Q: A tyrosine on one of the target's helices meets two helices of the starting minibinder. The target is a bacterial tyrosine specific protein phosphatases domain-containing protein, or possibly one domain of it.

Target sequence: MIRIPDTRLHVGGKVDAELRHDDAWAVVNTAKTVHCEIMGWGNRPPSDHPKYVELEDGQLLSFNWVDGAAYLFDFQDRGVERFTRALDFIDRWYPTKDILINCDQGQSRSPTVALLYLAKRLGTLPDTSFAHARESFQVIYPPYAPKGIADFVSTSWNEIR

Starting binder: MEYTREELEELYEAAKEKAERTGNPKIAIPAAALLRHLRRGFDPDKDDELMELINQIKWKLRQ

Predicted structure:
């Protein structure tokens, strides 16, 4: 787990999320594997379930995201909406809680959401483009290694507020 | 989940037809990705990306 300097924002993997279940933490899960564990789903998650893609329960927001091609982040054509919901959820808890954003390894999905929050809400990264924000973010978060989520966010940069 | 090759080929052809009829790249791009999986071989039980692609295409076909 890495704390983003001068923020209440933390980025990590599955193990970091497993340790943060108390009232002091608000958690954004960005990994399908963790989402399925939260829901109690095995190898065949019910794709017609109302919480298949996303769940919010108090101080937990969870997304069923797979770290693959960009179109995977636009399930039901609601990718922009879901990223925006993540930023709104972080805004809700940021004044009073520590924030963890996790995926499986903390390298792609979860740090991308942190990058978005810094650029779009805190104003500590450039909001000119994903490429400009990424340049600065890579220094702050050296493990950053996004896959297709970067392409989705870059293409949707001005729509995600 | 066990999808047969025939089932995925049928899904691809339905997605391709809808993409051509609507001109919608949000259907065409996933359809092309499914075709690439069919050509290179696949294991649906071990491929979360393919699983979500299938589910995404099925949703788009129902709309």
């Amino acid at each position: 787990m890495i704390r983003i300097p001068d923020t209440r924002l933390h980025v990590g993997g599955k193990v970091d999320a497993e340790l943060r279940h108390d009232d002091a933490w608000a958690v954004v899960n960005t990994a399908k594997t963790v989402h399925c564990e939260i829901m109690g789903w095995g190898n065949r998650p019910p794709s017609d379930h109302p919480k298949y893609v996303e769940l919010e329960d108090g101080q937990l927001l969870s997304f069923n995201w797979v770290d693959g091609a960009a179109y995977l982040f636009d399930f039901q054509d609601r990718g922009v909406e879901r990223f925006t919901r993540a930023l709104d959820f972080i805004d809700r808890w940021y004044p009073t809680k520590d924030i963890l954003i996790n995926c499986d390894q903390g390298q792609s999905r979860s740090p991308t959401v942190a990058l978005l929050y810094l650029a779009k809400r805190l104003g500590t990264l450039p909001d000119t483009s994903f490429a400009h924000a990424r340049e600065s973010f890579q220094v702050i978060y050296p493990p950053y290694a996004p896959k297709g989520i970067a392409d989705f966010v870059s293409t949707s940069w001005n729509e995600i507020r | 989940m066990e999808y047969t090759r025939e089932e995925l080929e049928e899904l691809y052809e339905a997605a391709k037809e809808k993409a051509e009829r609507t001109g919608n790249p949000k259907i065409a791009i996933p359809a092309a990705a499914l075709l690439r999986h069919l050509r290179r071989g696949f294991d649906p039980d071990k491929d979360d990306e393919l699983m979500e692609l299938i589910n995404q295409i099925k949703w788009k076909l129902r709309q």

What is the evidence for each step?

A: Structures and outcomes alike are computed, not measured, so real binding may differ. Each step mutates the incumbent, the best binder so far, and is compared with it.

Q: True or false: I27L, in binder helix 2, would boost predicted affinity.

A: False; it stays level. Neither isoleucine nor leucine makes lasting contact with the target here, and the starting design remains the incumbent.

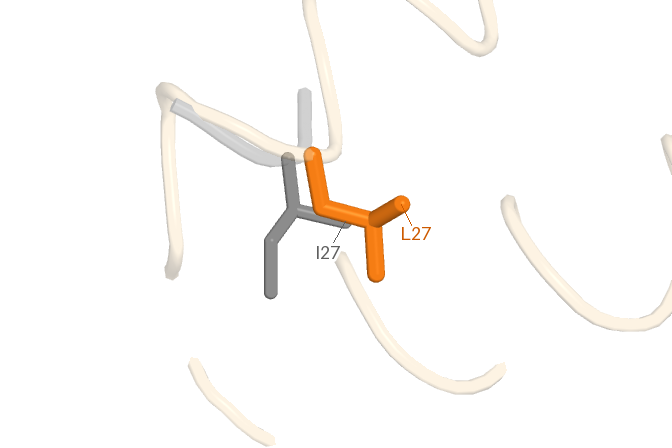
Binder mutation I27L, with the old side chain gray and the new orange; target residues, blue elsewhere, are too distant to appear. Only one of the repeated predictions is pictured each time, with dashes for its possible hydrogen bonds; the text goes by what most predictions agree on, which may be fewer bonds.

Q: Would you expect E52M, L53A and N55D, in helix 3, to destabilise the complex?

A: Yes, the complex is likely destabilised, so they are dropped. M52 rests against target V66 and F75 but gives up glutamate's salt bridge to target K32 and hydrogen bond to target Y52. A53 still touches target Y71, and D55 hydrogen-bonds to target S47 and Y52. No single mutation can be blamed.

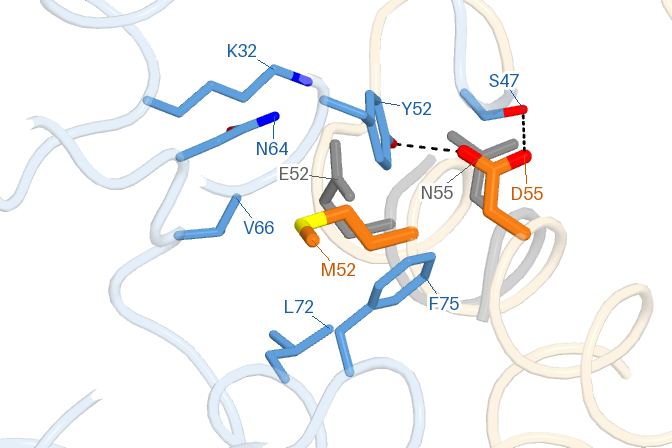
E52M and N55D among target K32, S47, Y52, V66 and F75.

Q: Is L53E enhancing, neutral or detrimental for affinity?

A: Detrimental, by prediction, so leucine stays. Glutamate keeps contact with target Y71 and adds a hydrogen bond to it, but binder Q56 loses its bond to that tyrosine's backbone, and binder E52 its bridge to target K32. A charge may sit poorly against the aromatic ring.

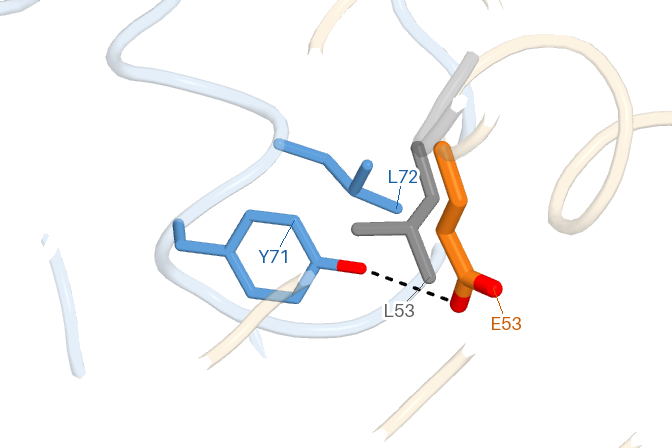
L53E beside target Y71 and L72.

Q: True or false: P30V with R40A, in helix 2, would boost affinity.

A: True, predicted affinity rises, and both enter the incumbent. Valine lies against target Y71 as proline did, and binder I29 joins it, although binder E49 loses a hydrogen bond to the backbone of target A69. Position 40 has no persistent contact either way. Removing proline may steady the helix, but its effect is not isolated.

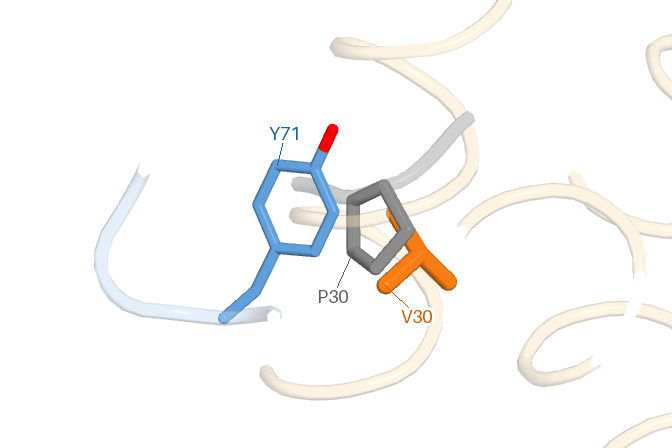
P30V beside target Y71.

Q: Would L53V with Q56N destabilise the complex?

A: Yes, that is the prediction, and neither is kept. V53 still meets target Y71, but N56 loses glutamine's packing and backbone hydrogen bond there, retaining only target F75. The shorter side chains may fill this patch less well.

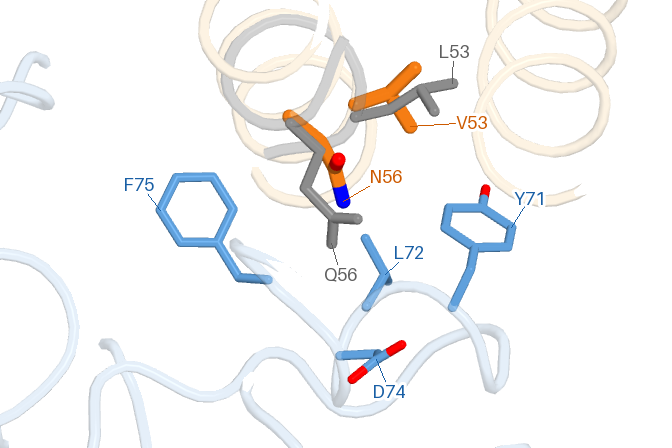
Q56N and L53V near target Y71, L72 and F75.

Q: How would you classify E2N, in a loop, with M51G and K60V in helix 3?

A: Strongly detrimental to modelled affinity, so the incumbent stands. V60 loses lysine's salt bridge to target D77, and binder Q56 lets go of target Y71. G51 gives up glancing contacts with target K32 and Y52, while position 2 still only grazes target R44. The lost bridge and a helix-loosening glycine could both contribute.

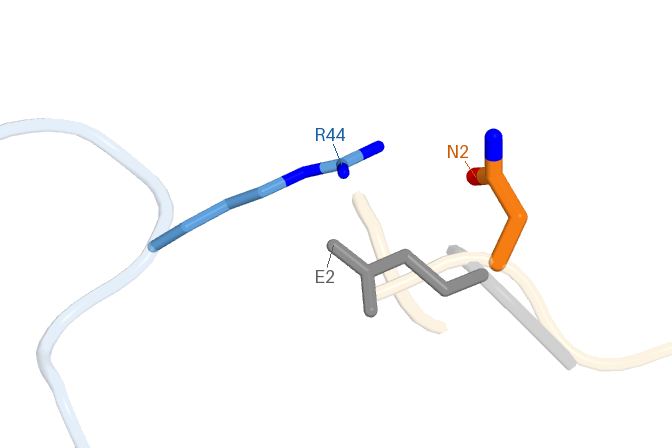
E2N near target R44.

Q: True or false: N55H would strengthen binding.

A: False; expected affinity is about the same, and asparagine stays. Histidine preserves the hydrogen bond to target Y52 and the contact with target F75. Also touching target S47 brings no evident benefit.

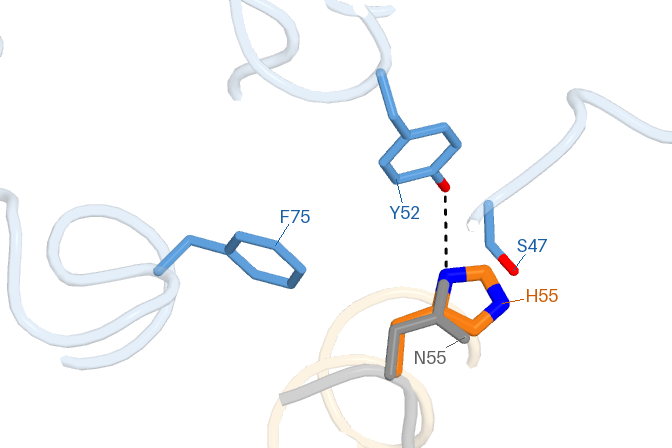
N55H with target S47, Y52 and F75.

Q: Would you expect I29T, A33G and E52M to destabilise the complex?

A: No, it is likely stabilised, and all three carry forward. In helix 2, T29 stays against target Y71, while G33 largely withdraws from it. M52 trades glutamate's polar bonds for packing among target Y52, N64, L72 and F75, and binder D47 and M51 engage target R44. Flexible methionine plausibly suits its largely hydrophobic surroundings. Yet E52M also belongs to an earlier losing combination, so its companions seem to matter.

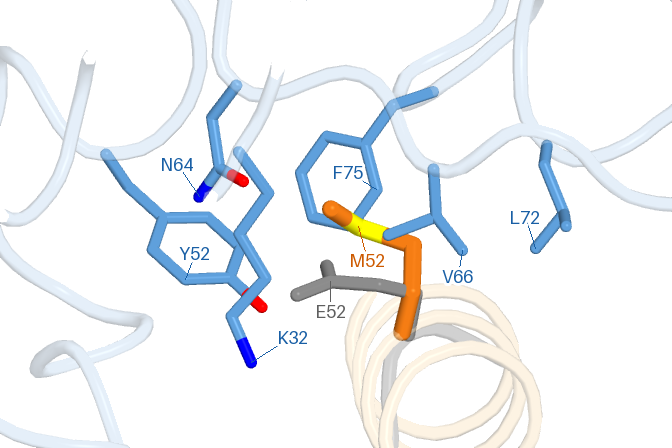
E52M amid target K32, Y52, N64, L72 and F75.

Q: Are D47E and L53F, together in helix 3, enhancing, neutral or detrimental?

A: Detrimental by a wide predicted margin, and both are discarded. E47 loses aspartate's salt bridge to target R44, binder M51 leaves that arginine too, and binder N55 stops packing against target Y52. F53 still contacts target Y71, though its bulk may shift the helix.

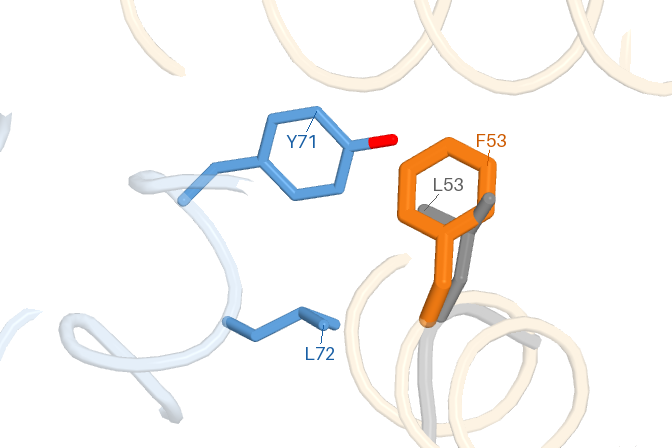
L53F beside target Y71 and L72.

Q: True or false: M51W with M52F would raise affinity.

A: False; computed affinity falls sharply, so the methionines stay. W51 exchanges contact with target R44 for a hydrogen bond to the backbone of target P45. F52 keeps target Y52 but loses N64, L72 and F75, suggesting that a rigid ring cannot follow the surface as methionine does.

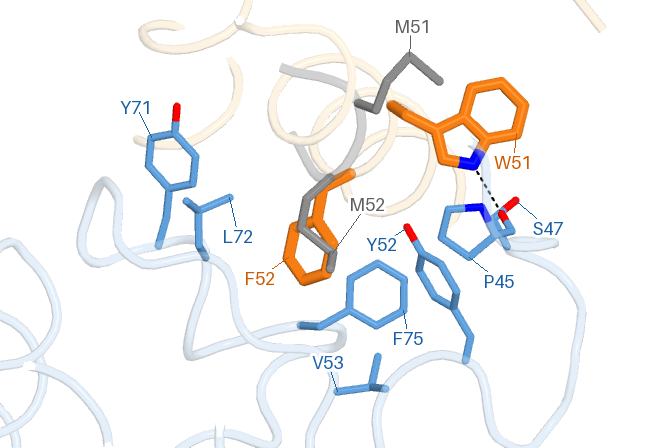
M52F and M51W near target P45, Y52, L72 and F75.

Q: Would N55H destabilise the complex with the present incumbent?

A: Yes, this time it likely does, and it is set aside. Histidine matches asparagine's packing against target S47, Y52 and F75, but its hydrogen bond goes to S47 instead of Y52. The earlier, neutral N55H keeps the Y52 bond, which may explain the difference.

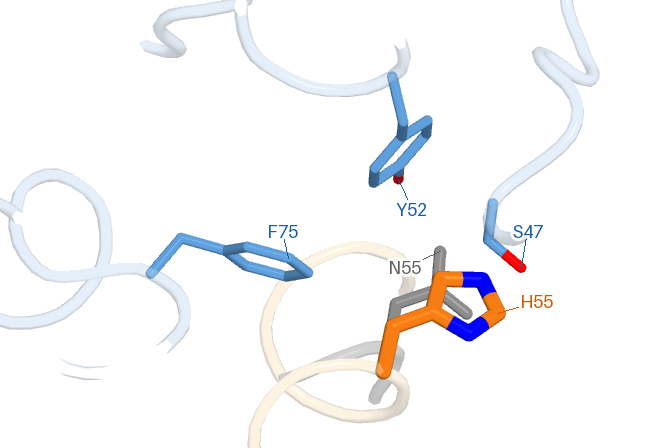
N55H beside target S47, Y52 and F75.

Q: How would you classify D48Y, in helix 3?

A: Strongly detrimental in the prediction, so aspartate remains. Tyrosine still lies against target K32 and V66, reaches target P45 and hydrogen-bonds to target N64, but the K32 salt bridge is gone. Binder N55 also loses its packing against target Y52. The added contacts apparently cannot replace the charge pair.

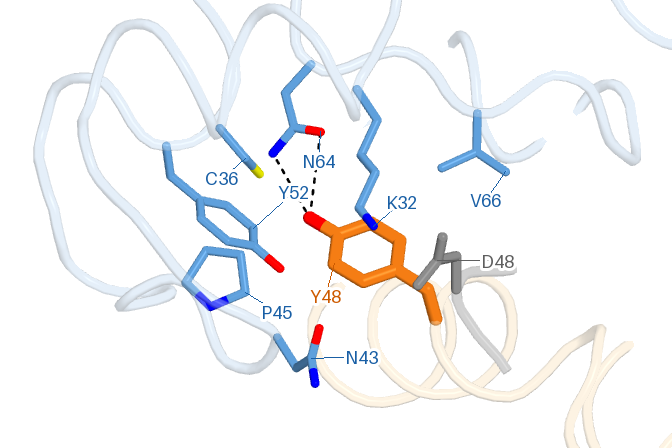
D48Y among target K32, P45, N64 and V66.

Q: True or false: G33W with R36G, in helix 2, would improve affinity.

A: False; modelled affinity drops, and neither is retained. W33 reaches target A69 and Y71, but binder T29 loses its contact with Y71, and G36 lacks arginine's faint touch there. Crowding by tryptophan or a more flexible helix could be responsible.

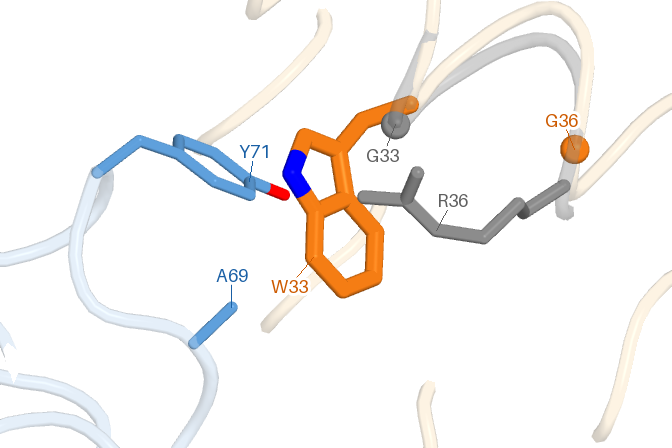
G33W and R36G near target A69 and Y71.

Q: Would you expect Q56M to destabilise the complex?

A: No, it likely stabilises it and joins the incumbent. Glutamine touches target F75 and hydrogen-bonds to the backbone of target Y71, whereas methionine nestles against target Y71, L72 and F75. Binder E49 also gains contact with target V66, while binder N55 leaves F75. This lone mutation suggests that covering the hydrophobic patch outweighs the hydrogen bond.

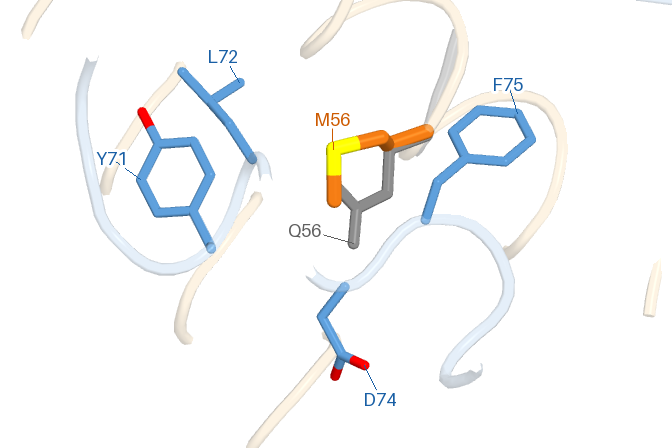
Q56M with target Y71, L72 and F75.

Q: Is H37D, in helix 2, with N55R enhancing, neutral or detrimental?

A: Heavily detrimental to expected affinity, so the incumbent holds. D37 loses histidine's slight contact with target Y71. R55 lies along target S47, Y52 and F75, but bonds to the S47 backbone in place of Y52. That lost bond is again a suspect, though H37D may share the cost.

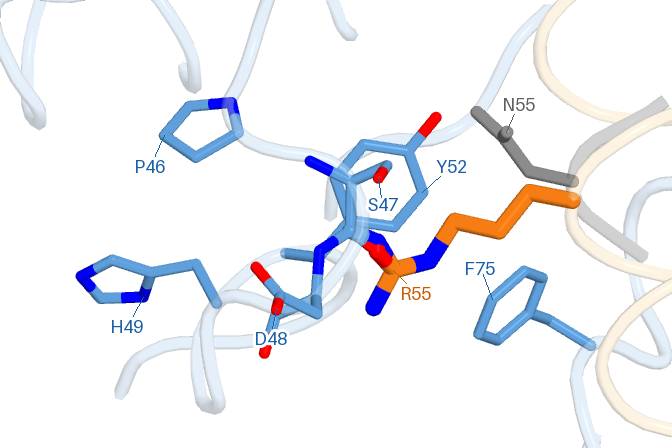
N55R near target S47, Y52 and F75.

Q: True or false: K26R, in helix 2, would boost affinity.

A: False; predicted affinity holds level, and lysine stays. Arginine keeps the salt bridge to target D74 and adds another to target D77. The contacts do not explain why this brings no gain.

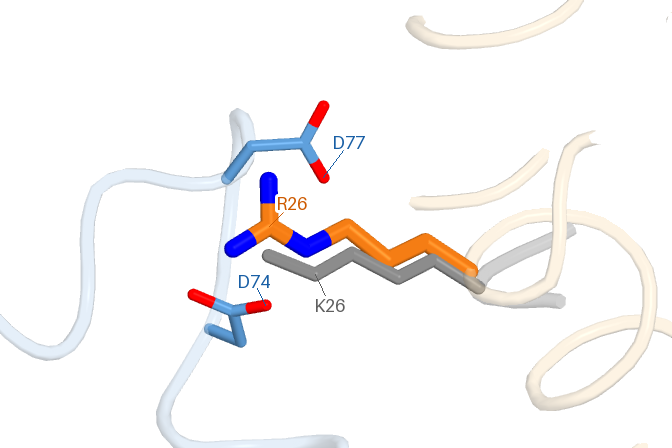
K26R beside target D74 and D77.

Q: Would R36K with M56I destabilise the complex?

A: No, stability likely stays much the same, and the incumbent is unchanged. I56 covers target Y71, L72 and F75 as methionine does, which may be why it is tolerated. K36 loses a marginal contact with Y71, binder T29 also leaves that tyrosine, and binder M52 leaves target V66 and F75, without evident net cost.

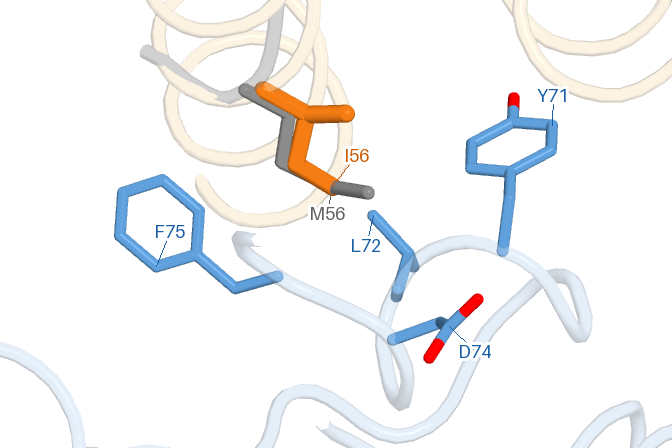
M56I with target Y71, L72 and F75.

Q: How would you classify E2S, M51R and N55F together?

A: Detrimental, as modelled, and none is kept. S2 loses glutamate's salt bridge to target R44, and R51 loses methionine's packing there, perhaps through charge repulsion. F55 touches target S47, Y52 and V53 but cannot make asparagine's hydrogen bond to Y52. Any of these losses could matter.

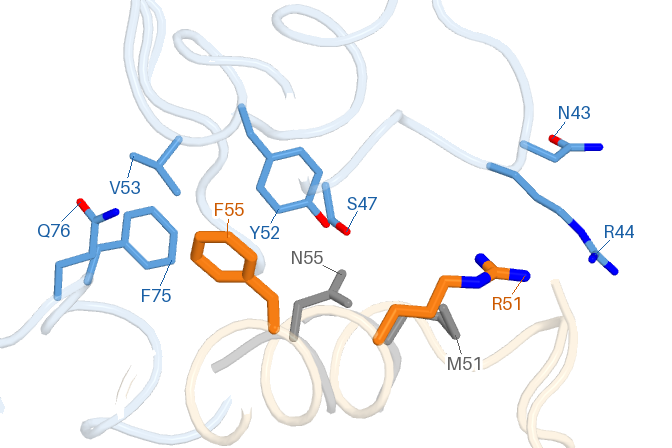
N55F and M51R near target N43, R44, S47, Y52 and V53.

Q: Which design comes out best overall?

A: The one carrying I29T, P30V, A33G, R40A, E52M and Q56M. It is predicted to bind far better than the start, and its interface is modelled with confidence.

Final binder: MEYTREELEELYEAAKEKAERTGNPKIATVAAGLLRHLRAGFDPDKDDELMMLINMIKWKLRQ

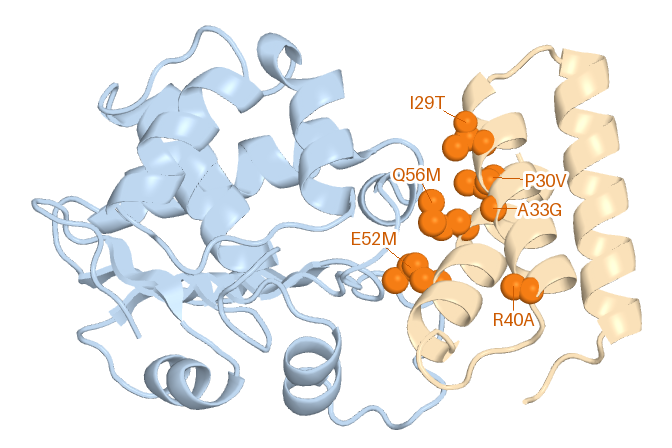
The whole final complex, with the target pale blue, the binder pale orange and side chains that differ from the start as orange spheres.

Q: What does this target want from a binder?

A: The predictions favor medium-sized hydrophobic side chains over target Y71, L72 and F75: binder M52, L53 and M56, with V30 and T29 alongside Y71. Isoleucine appears tolerable at 56. Glutamate at 53 fares worse, as do combinations that shrink or enlarge that leucine or put aromatic rings at 51 and 52.

Around this core, they favor binder N55 hydrogen-bonding to target Y52, and binder D48 pairing with target K32. The best design also pairs binder K26 with target D74, binder K60 with target D77 and binder E2 with target R44, while binder M51 and W59 rest against target R44 and Q76 respectively. The predictions argue against bulky replacements that add contact at the price of the Y52 hydrogen bond or the salt bridge from binder D48.